Antibody recognition of a CdiI C-terminal domain-containing protein

This site asks a binder to cover greasy side chains while accommodating carboxylates that are costly to strip of water. The target, a CdiI C-terminal domain-containing protein from Komagataeibacter nataicola, presents aromatic strands beside acidic loops. The binder is an antibody Fv. All structures and binding effects here come from evaluating computer-built interfaces, not from measurement.

Target sequence: MVDIMITGYLLKDIFKSYTRAQIMFDLFFTSEGRMFGEAGYNGSIKIGNFSENFFSNNIFFNARQYQEQWLAAAERVLSNGKSYFLVNVYDPDMANFFTSWPCSVIDGTVYIQNQIIFADQYCLSDILSFQTNLGEIEFIDEDGEKFSTWQTDLHAMQQFRTKMRHLLA

Starting Fv: VH: EVQLVESGAEVVKPGASVKMSCKASGYTFTKGIIHWIKQTPGQGLEWIGAIRIGSGKTSYTQKFKVKATLTSDKSSSTAYMQLSSLTSEDSAVYFCARQARRSHFGMDYWGQGTSVTVSS VL: DIVMTQSPASLTVSLGQRATISCRASKSVSDFYNSFLHWYQQRPGQPPKLLIYLASNLESGVPARFNGSGSGTDFTLNIHPVEEEDAATYYCQHSMFKPPTFGSGTKLEIK

The prefixes H: and L: mark heavy- and light-chain residues, numbered sequentially along each chain; unprefixed residues belong to the target. Each design is compared with the baseline, the best so far.

Our model estimates that H:p.Arg101Ile diminishes binding. In CDR-H3, the arginine forms a salt bridge with Glu138 and rests against Glu142 and Phe147. Isoleucine keeps only the backbone hydrogen bond to Glu142, suggesting that this acidic loop rewards reach and positive charge.

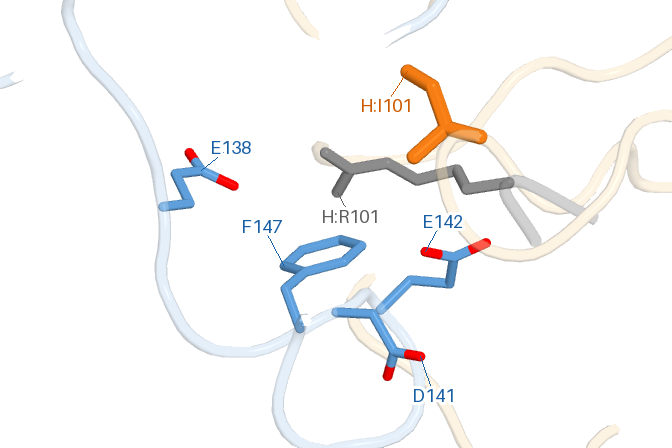
H:p.Arg101Ile beside Glu138, Asp141, Glu142 and Phe147, with the old side chain gray, the new orange and the target blue. Here and below, any dashes link polar atoms that lie close in one sampled model; the text goes by what most predictions agree on, which may be fewer bonds.

I'd call the combination of H:p.Ser59Asp, H:p.Arg102Phe and L:p.Ser95Thr a heavy predicted loser. H:Asp59 gives up serine's hydrogen bond to Asp120, plausibly through repulsion. H:Phe102 trades a salt bridge with Asp141 for contact with Phe147, and L:Thr95 loses a backbone hydrogen bond to Asn96. The blame cannot be apportioned.

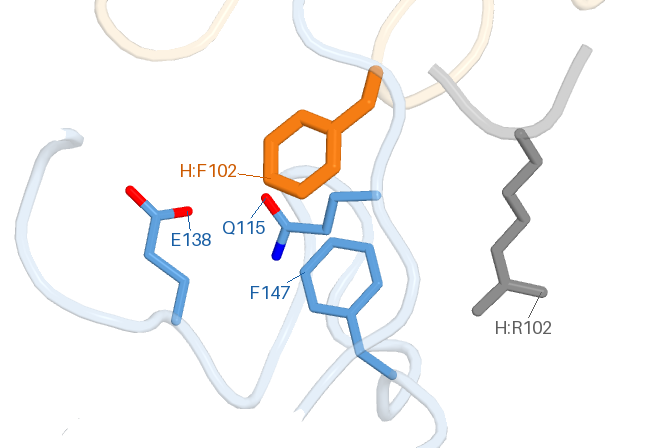
H:p.Arg102Phe near Gln115, Glu138 and Phe147, with the old binder superposed on the new pose.

On the matter of L:p.Asp31Thr, predicted binding is essentially unaffected. Both side chains at this CDR-L1 position merely graze the surface around Phe36, Asn88 and Tyr90, so little seems to be at stake.

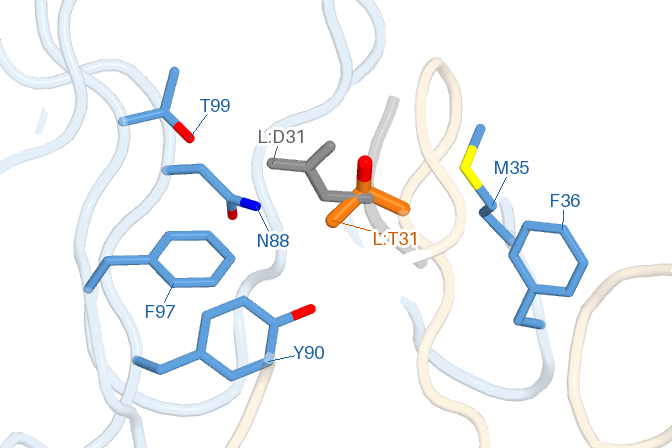
L:p.Asp31Thr near Met35, Phe36, Asn88 and Tyr90.

The likely effect of H:p.Ser55Asp, L:p.Phe32Tyr and L:p.Phe97Asp is that predicted binding gets much weaker. Neither residue at H:55 makes lasting contact, and L:Tyr32 preserves the packing on Met35, Phe54 and Phe55. L:Asp97 gains a backbone hydrogen bond to Asn96 but abandons Met94. Replacing that hydrophobic contact with a charge is a plausible, though unisolated, cause.

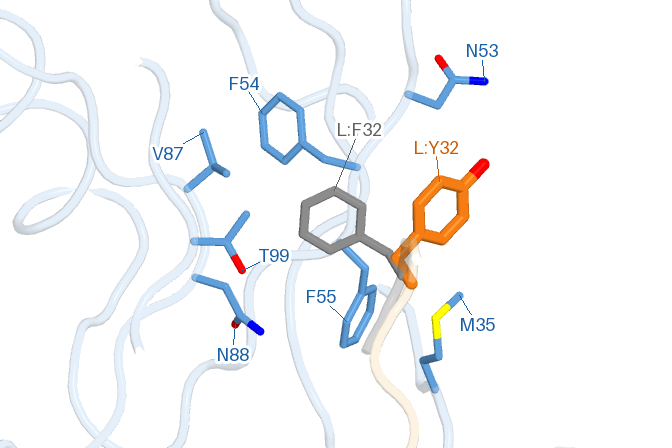
L:p.Phe32Tyr beside Met35, Phe54 and Phe55.

Our model estimates that L:p.Ser30Tyr, L:p.Asp31Ser and L:p.Tyr33Glu together reduce binding. L:Tyr30 adds Met35 to its contact with Phe36, and L:Ser31 hydrogen-bonds to Asn88. However, L:Glu33 puts a negative charge beside Glu52, where tyrosine lay against Glu52 and Thr99. The pose shifts, perhaps in response, and L:Phe32 leaves Met35 and Phe55 for Thr99 and Trp101.

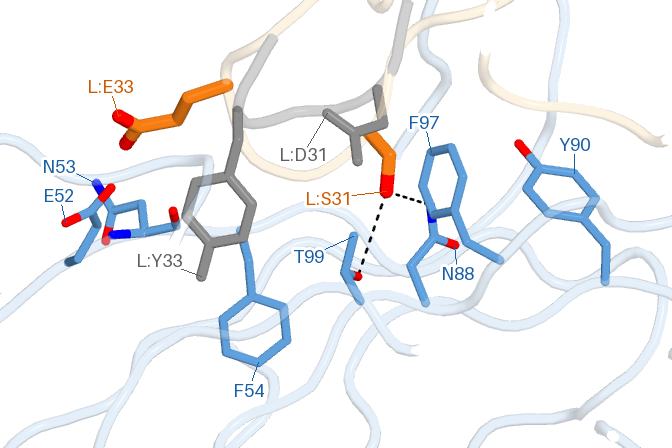
L:p.Tyr33Glu and L:p.Asp31Ser near Glu52, Asn88 and Thr99.

I'd call L:p.Ser30Val with L:p.Phe32Leu and L:p.Tyr33Leu a predicted loser. L:Val30 still meets Phe36, and L:Leu32 keeps the ring's partners while adding Asn53. L:Leu33 loses hold of Glu52 and Thr99, although the grouped mutations leave the cause uncertain.

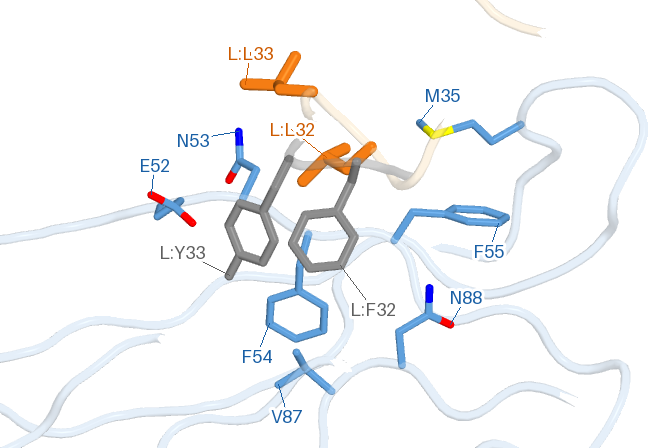
L:p.Phe32Leu and L:p.Tyr33Leu near Met35, Glu52, Phe54 and Phe55.

On the matter of H:p.Arg52Tyr, predicted binding improves. This CDR-H2 arginine hydrogen-bonds to Gln121; tyrosine gives up that bond but lies against both Gln121 and Phe118. Nearby, L:Lys98 gains a salt bridge with Asp120 and releases Ala119. A broad ring apparently suits this partly aromatic surface, and the mutation enters the baseline.

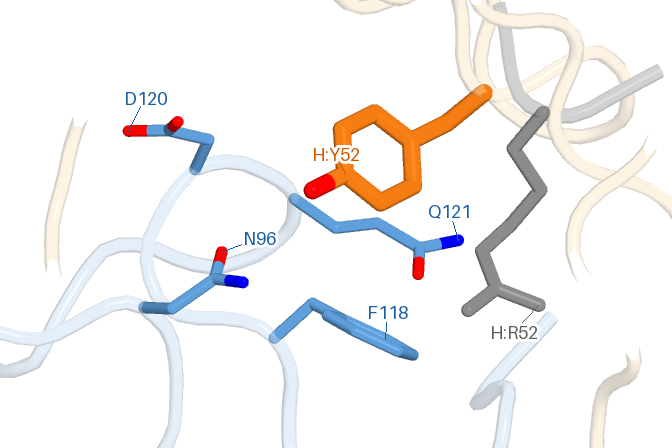
H:p.Arg52Tyr beside Phe118, Asp120 and Gln121.

The expected effect of H:p.Arg98Lys with L:p.Ser30Lys is that binding gets much weaker. H:Lys98 keeps arginine's salt bridge to Asp143 and adds Glu142, while L:Lys30 touches Phe36 as serine does. Framework residue L:Ser71 loses Phe36, but the contacts hardly explain so large a decline.

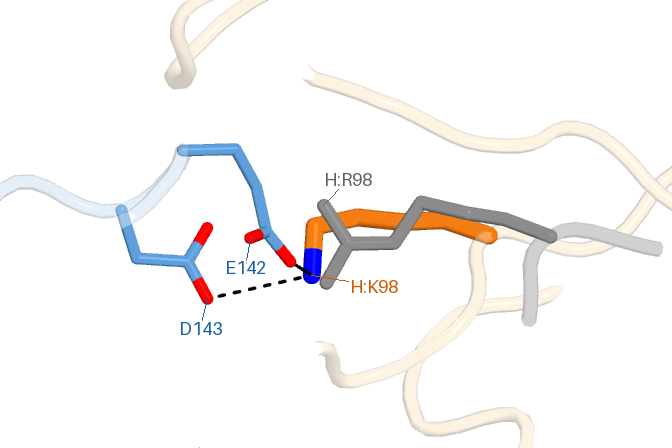
H:p.Arg98Lys beside Glu142 and Asp143.

Our model estimates that H:p.Tyr52Gln, H:p.Ser55Gln and H:p.Arg98Met jointly weaken binding. H:Gln52 retains Gln121 but loses Phe118, H:Gln55 remains peripheral, and H:Met98 cannot pair with Asp143. The pose shifts, and CDR-H1 loses backbone hydrogen bonds to Ile140 and Glu142, so the cost may be spread widely.

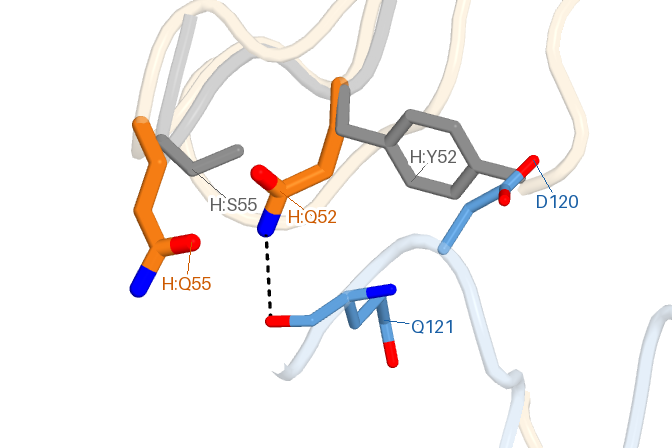
H:p.Tyr52Gln and H:p.Ser55Gln near Asp120 and Gln121, with the old binder superposed on the new pose.

I'd call H:p.Lys57Arg with L:p.Pro100Leu a predicted winner. Lysine simply rests on Gln121, whereas arginine, rich in hydrogen-bond donors, also engages the backbone of Asp120 and Gln121. In CDR-L3, leucine brushes Asn96, where proline has no lasting contact. Either change could contribute, and both join the baseline.

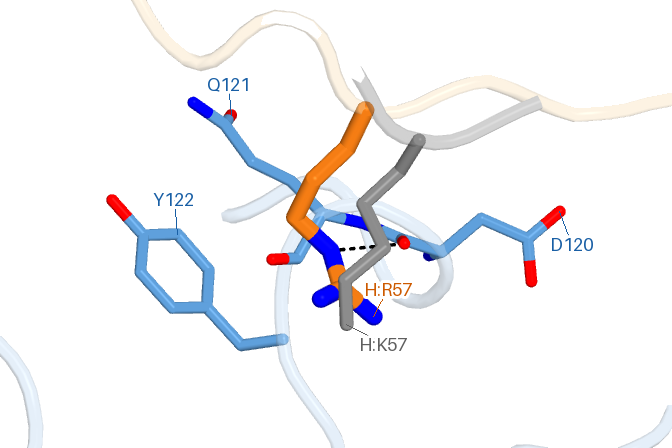
H:p.Lys57Arg beside Asp120, Gln121 and Tyr122.

On the matter of H:p.Ser59Gly, H:p.Ser103Asp and L:p.Ser30Tyr, predicted binding suffers. Glycine removes the hydroxyl that bonds to Asp120. H:Asp103, like the serine before it, finds no stable partner, while L:Tyr30 again adds Met35. Both designs that replace H:Ser59 fare worse, hinting that its hydrogen bond matters, though neither isolates it.

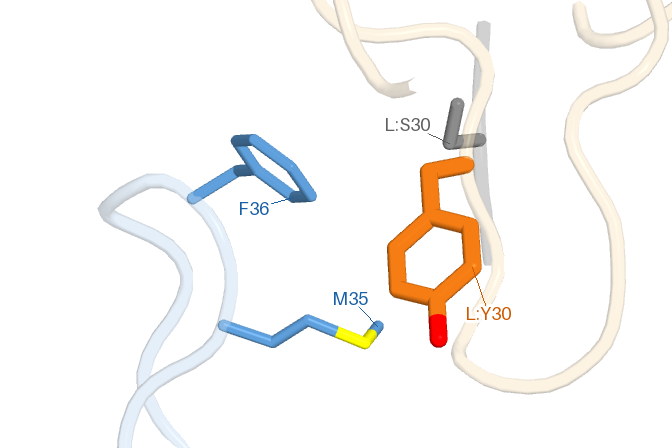
L:p.Ser30Tyr beside Met35 and Phe36.

The predicted effect of L:p.Phe32Leu with L:p.Tyr33Leu is that binding gets neither stronger nor weaker. L:Leu32 exchanges Phe55 for Asn53. L:Leu33 still touches Glu52 but forfeits the hydrogen bonds that tyrosine now makes to Glu52 and the Asn53 backbone. Elsewhere, H:Arg102 regains its bridge to Asp141. The rings thus appear replaceable here; the earlier decline with these leucines may reflect L:Val30 or the different baseline.

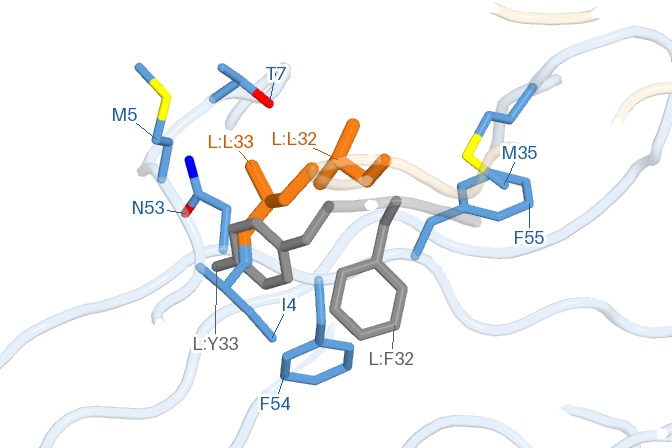
L:p.Phe32Leu and L:p.Tyr33Leu near Met35, Asn53, Phe54 and Phe55.

Our model estimates that L:p.Leu100Phe diminishes binding. Phenylalanine presses on Asn96, which leucine only brushes, and L:Phe97 gains contact with Ala95. These added contacts do not explain the loss; a rigid ring may simply be too bulky here.

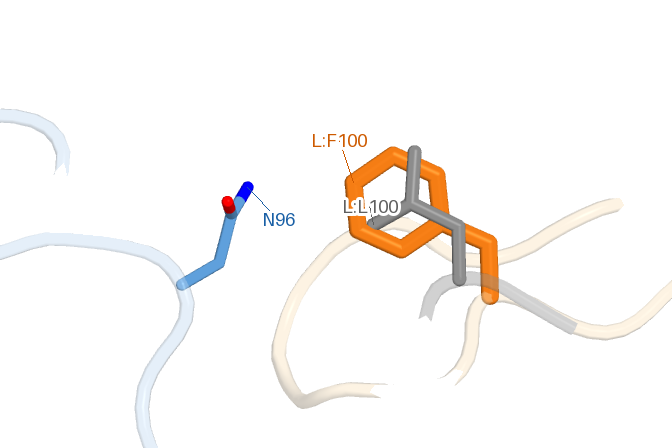
L:p.Leu100Phe beside Asn96.

I'd call the combination of H:p.Ala100Arg, L:p.Phe36Tyr and L:p.Ser95Thr a predicted winner. Alanine scarcely reaches Glu142, whereas arginine lies along it and forms salt bridges with Asp143 and Glu145. L:Tyr36 preserves contact with Phe97, and L:Thr95 this time keeps the backbone hydrogen bond to Asn96. Charge complementarity is an attractive explanation, but the credit belongs to the set, which is carried forward whole.

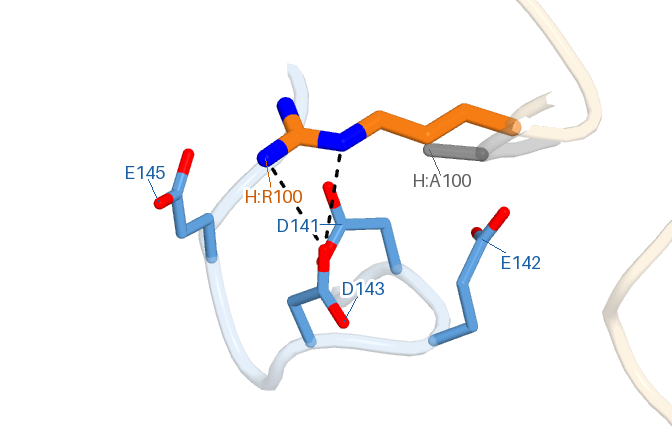
H:p.Ala100Arg beside Asp141, Glu142, Asp143 and Glu145.

On the matter of H:p.Tyr52Val with L:p.Phe97Asn, predicted binding declines. Valine retains Gln121 but falls short of Phe118 and Asp120. L:Asn97 still meets Met94, with less nonpolar surface to offer, and H:Arg100 loses its bridge to Glu145. The result is consistent with a preference for a ring at H:52.

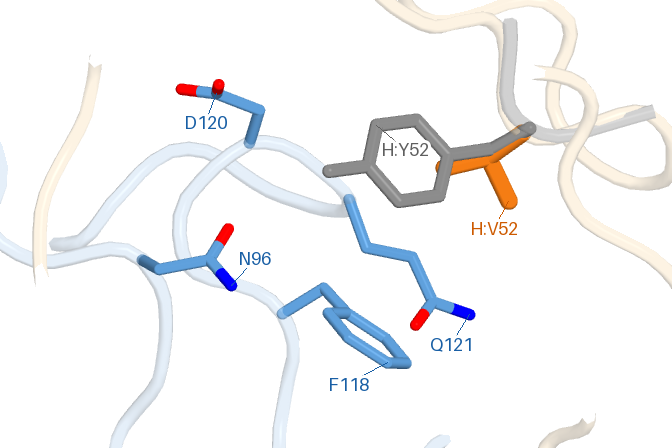
H:p.Tyr52Val near Phe118, Asp120 and Gln121.

The expected effect of H:p.Arg98Glu with L:p.Ser30Asp is little change in binding. Charge reversal removes the salt bridge to Asp143, and CDR-H1 loses contacts with Glu142, while L:Asp30 stays on Phe36. Possibly in compensation, H:Ser55 bonds to the Gln121 backbone and H:Arg57 reaches Tyr122 and Cys123. The H:Arg98 bridge therefore seems dispensable on this baseline.

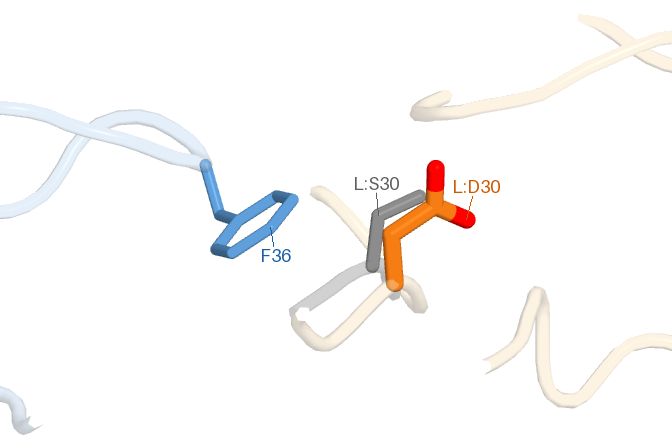
L:p.Ser30Asp beside Phe36.

Our model estimates that H:p.Arg57Ile with H:p.Arg100Met leaves binding about the same. Isoleucine stays against Gln121 without the backbone hydrogen bonds, and methionine stays against Glu142 without the salt bridges. New hydrogen bonds, from H:Arg102 to Gln113 and from L:Lys98 to the Ala95 backbone, may offset the losses. Alternatively, packing may supply much of what these arginines contribute.

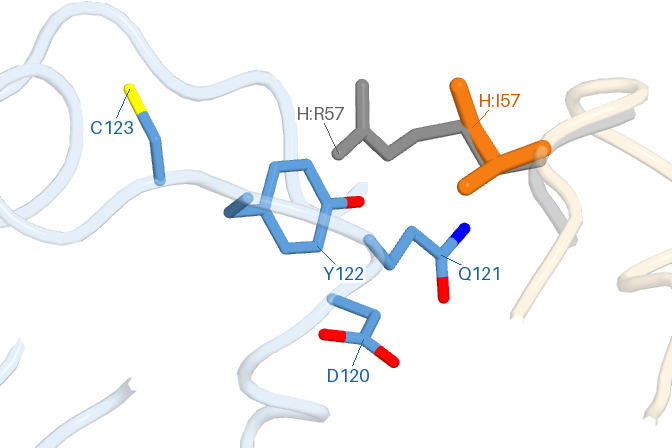
H:p.Arg57Ile beside Asp120, Gln121, Tyr122 and Cys123.

The best design overall carries H:p.Arg52Tyr, H:p.Lys57Arg, H:p.Ala100Arg, L:p.Phe36Tyr, L:p.Ser95Thr and L:p.Pro100Leu. Its interface is modelled with confidence, and it is predicted to bind far better than the starting Fv.

Final Fv: VH: EVQLVESGAEVVKPGASVKMSCKASGYTFTKGIIHWIKQTPGQGLEWIGAIYIGSGRTSYTQKFKVKATLTSDKSSSTAYMQLSSLTSEDSAVYFCARQRRRSHFGMDYWGQGTSVTVSS VL: DIVMTQSPASLTVSLGQRATISCRASKSVSDFYNSYLHWYQQRPGQPPKLLIYLASNLESGVPARFNGSGSGTDFTLNIHPVEEEDAATYYCQHTMFKPLTFGSGTKLEIK

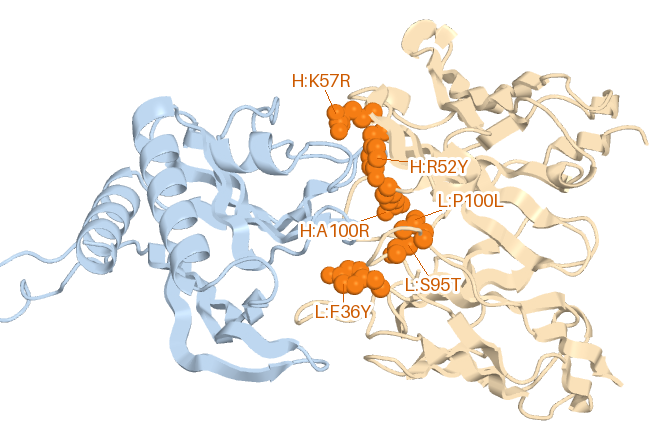
The final complex, with the target pale blue, the binder pale orange and the side chains that differ from the start as orange spheres.

For this target, the predictions most clearly favor tyrosine at H:52, spanning Phe118 and Gln121, and arginine at H:101, pairing with Glu138; single mutations support each. Grouped mutations suggest a small hydrogen-bond donor at H:59 for Asp120, a hydrophobic residue at L:97 for Met94, and side chains at H:57 and H:100 large enough to reach Gln121 and Glu142. Arginine serves at both, though its charge appears optional. L:32 covers Met35 and Phe54 with either phenylalanine or leucine, while CDR-L3 holds the Pro92 to Asn96 loop through backbone hydrogen bonds and L:Lys98 pairs with Asp120.

The predictions argue against phenylalanine in place of leucine at L:100 and, more tentatively, against acids facing Glu52, Met94 or Asp120, or lysines together at H:98 and L:30. They favor matched shape and well-placed charge over the mere addition of contacts.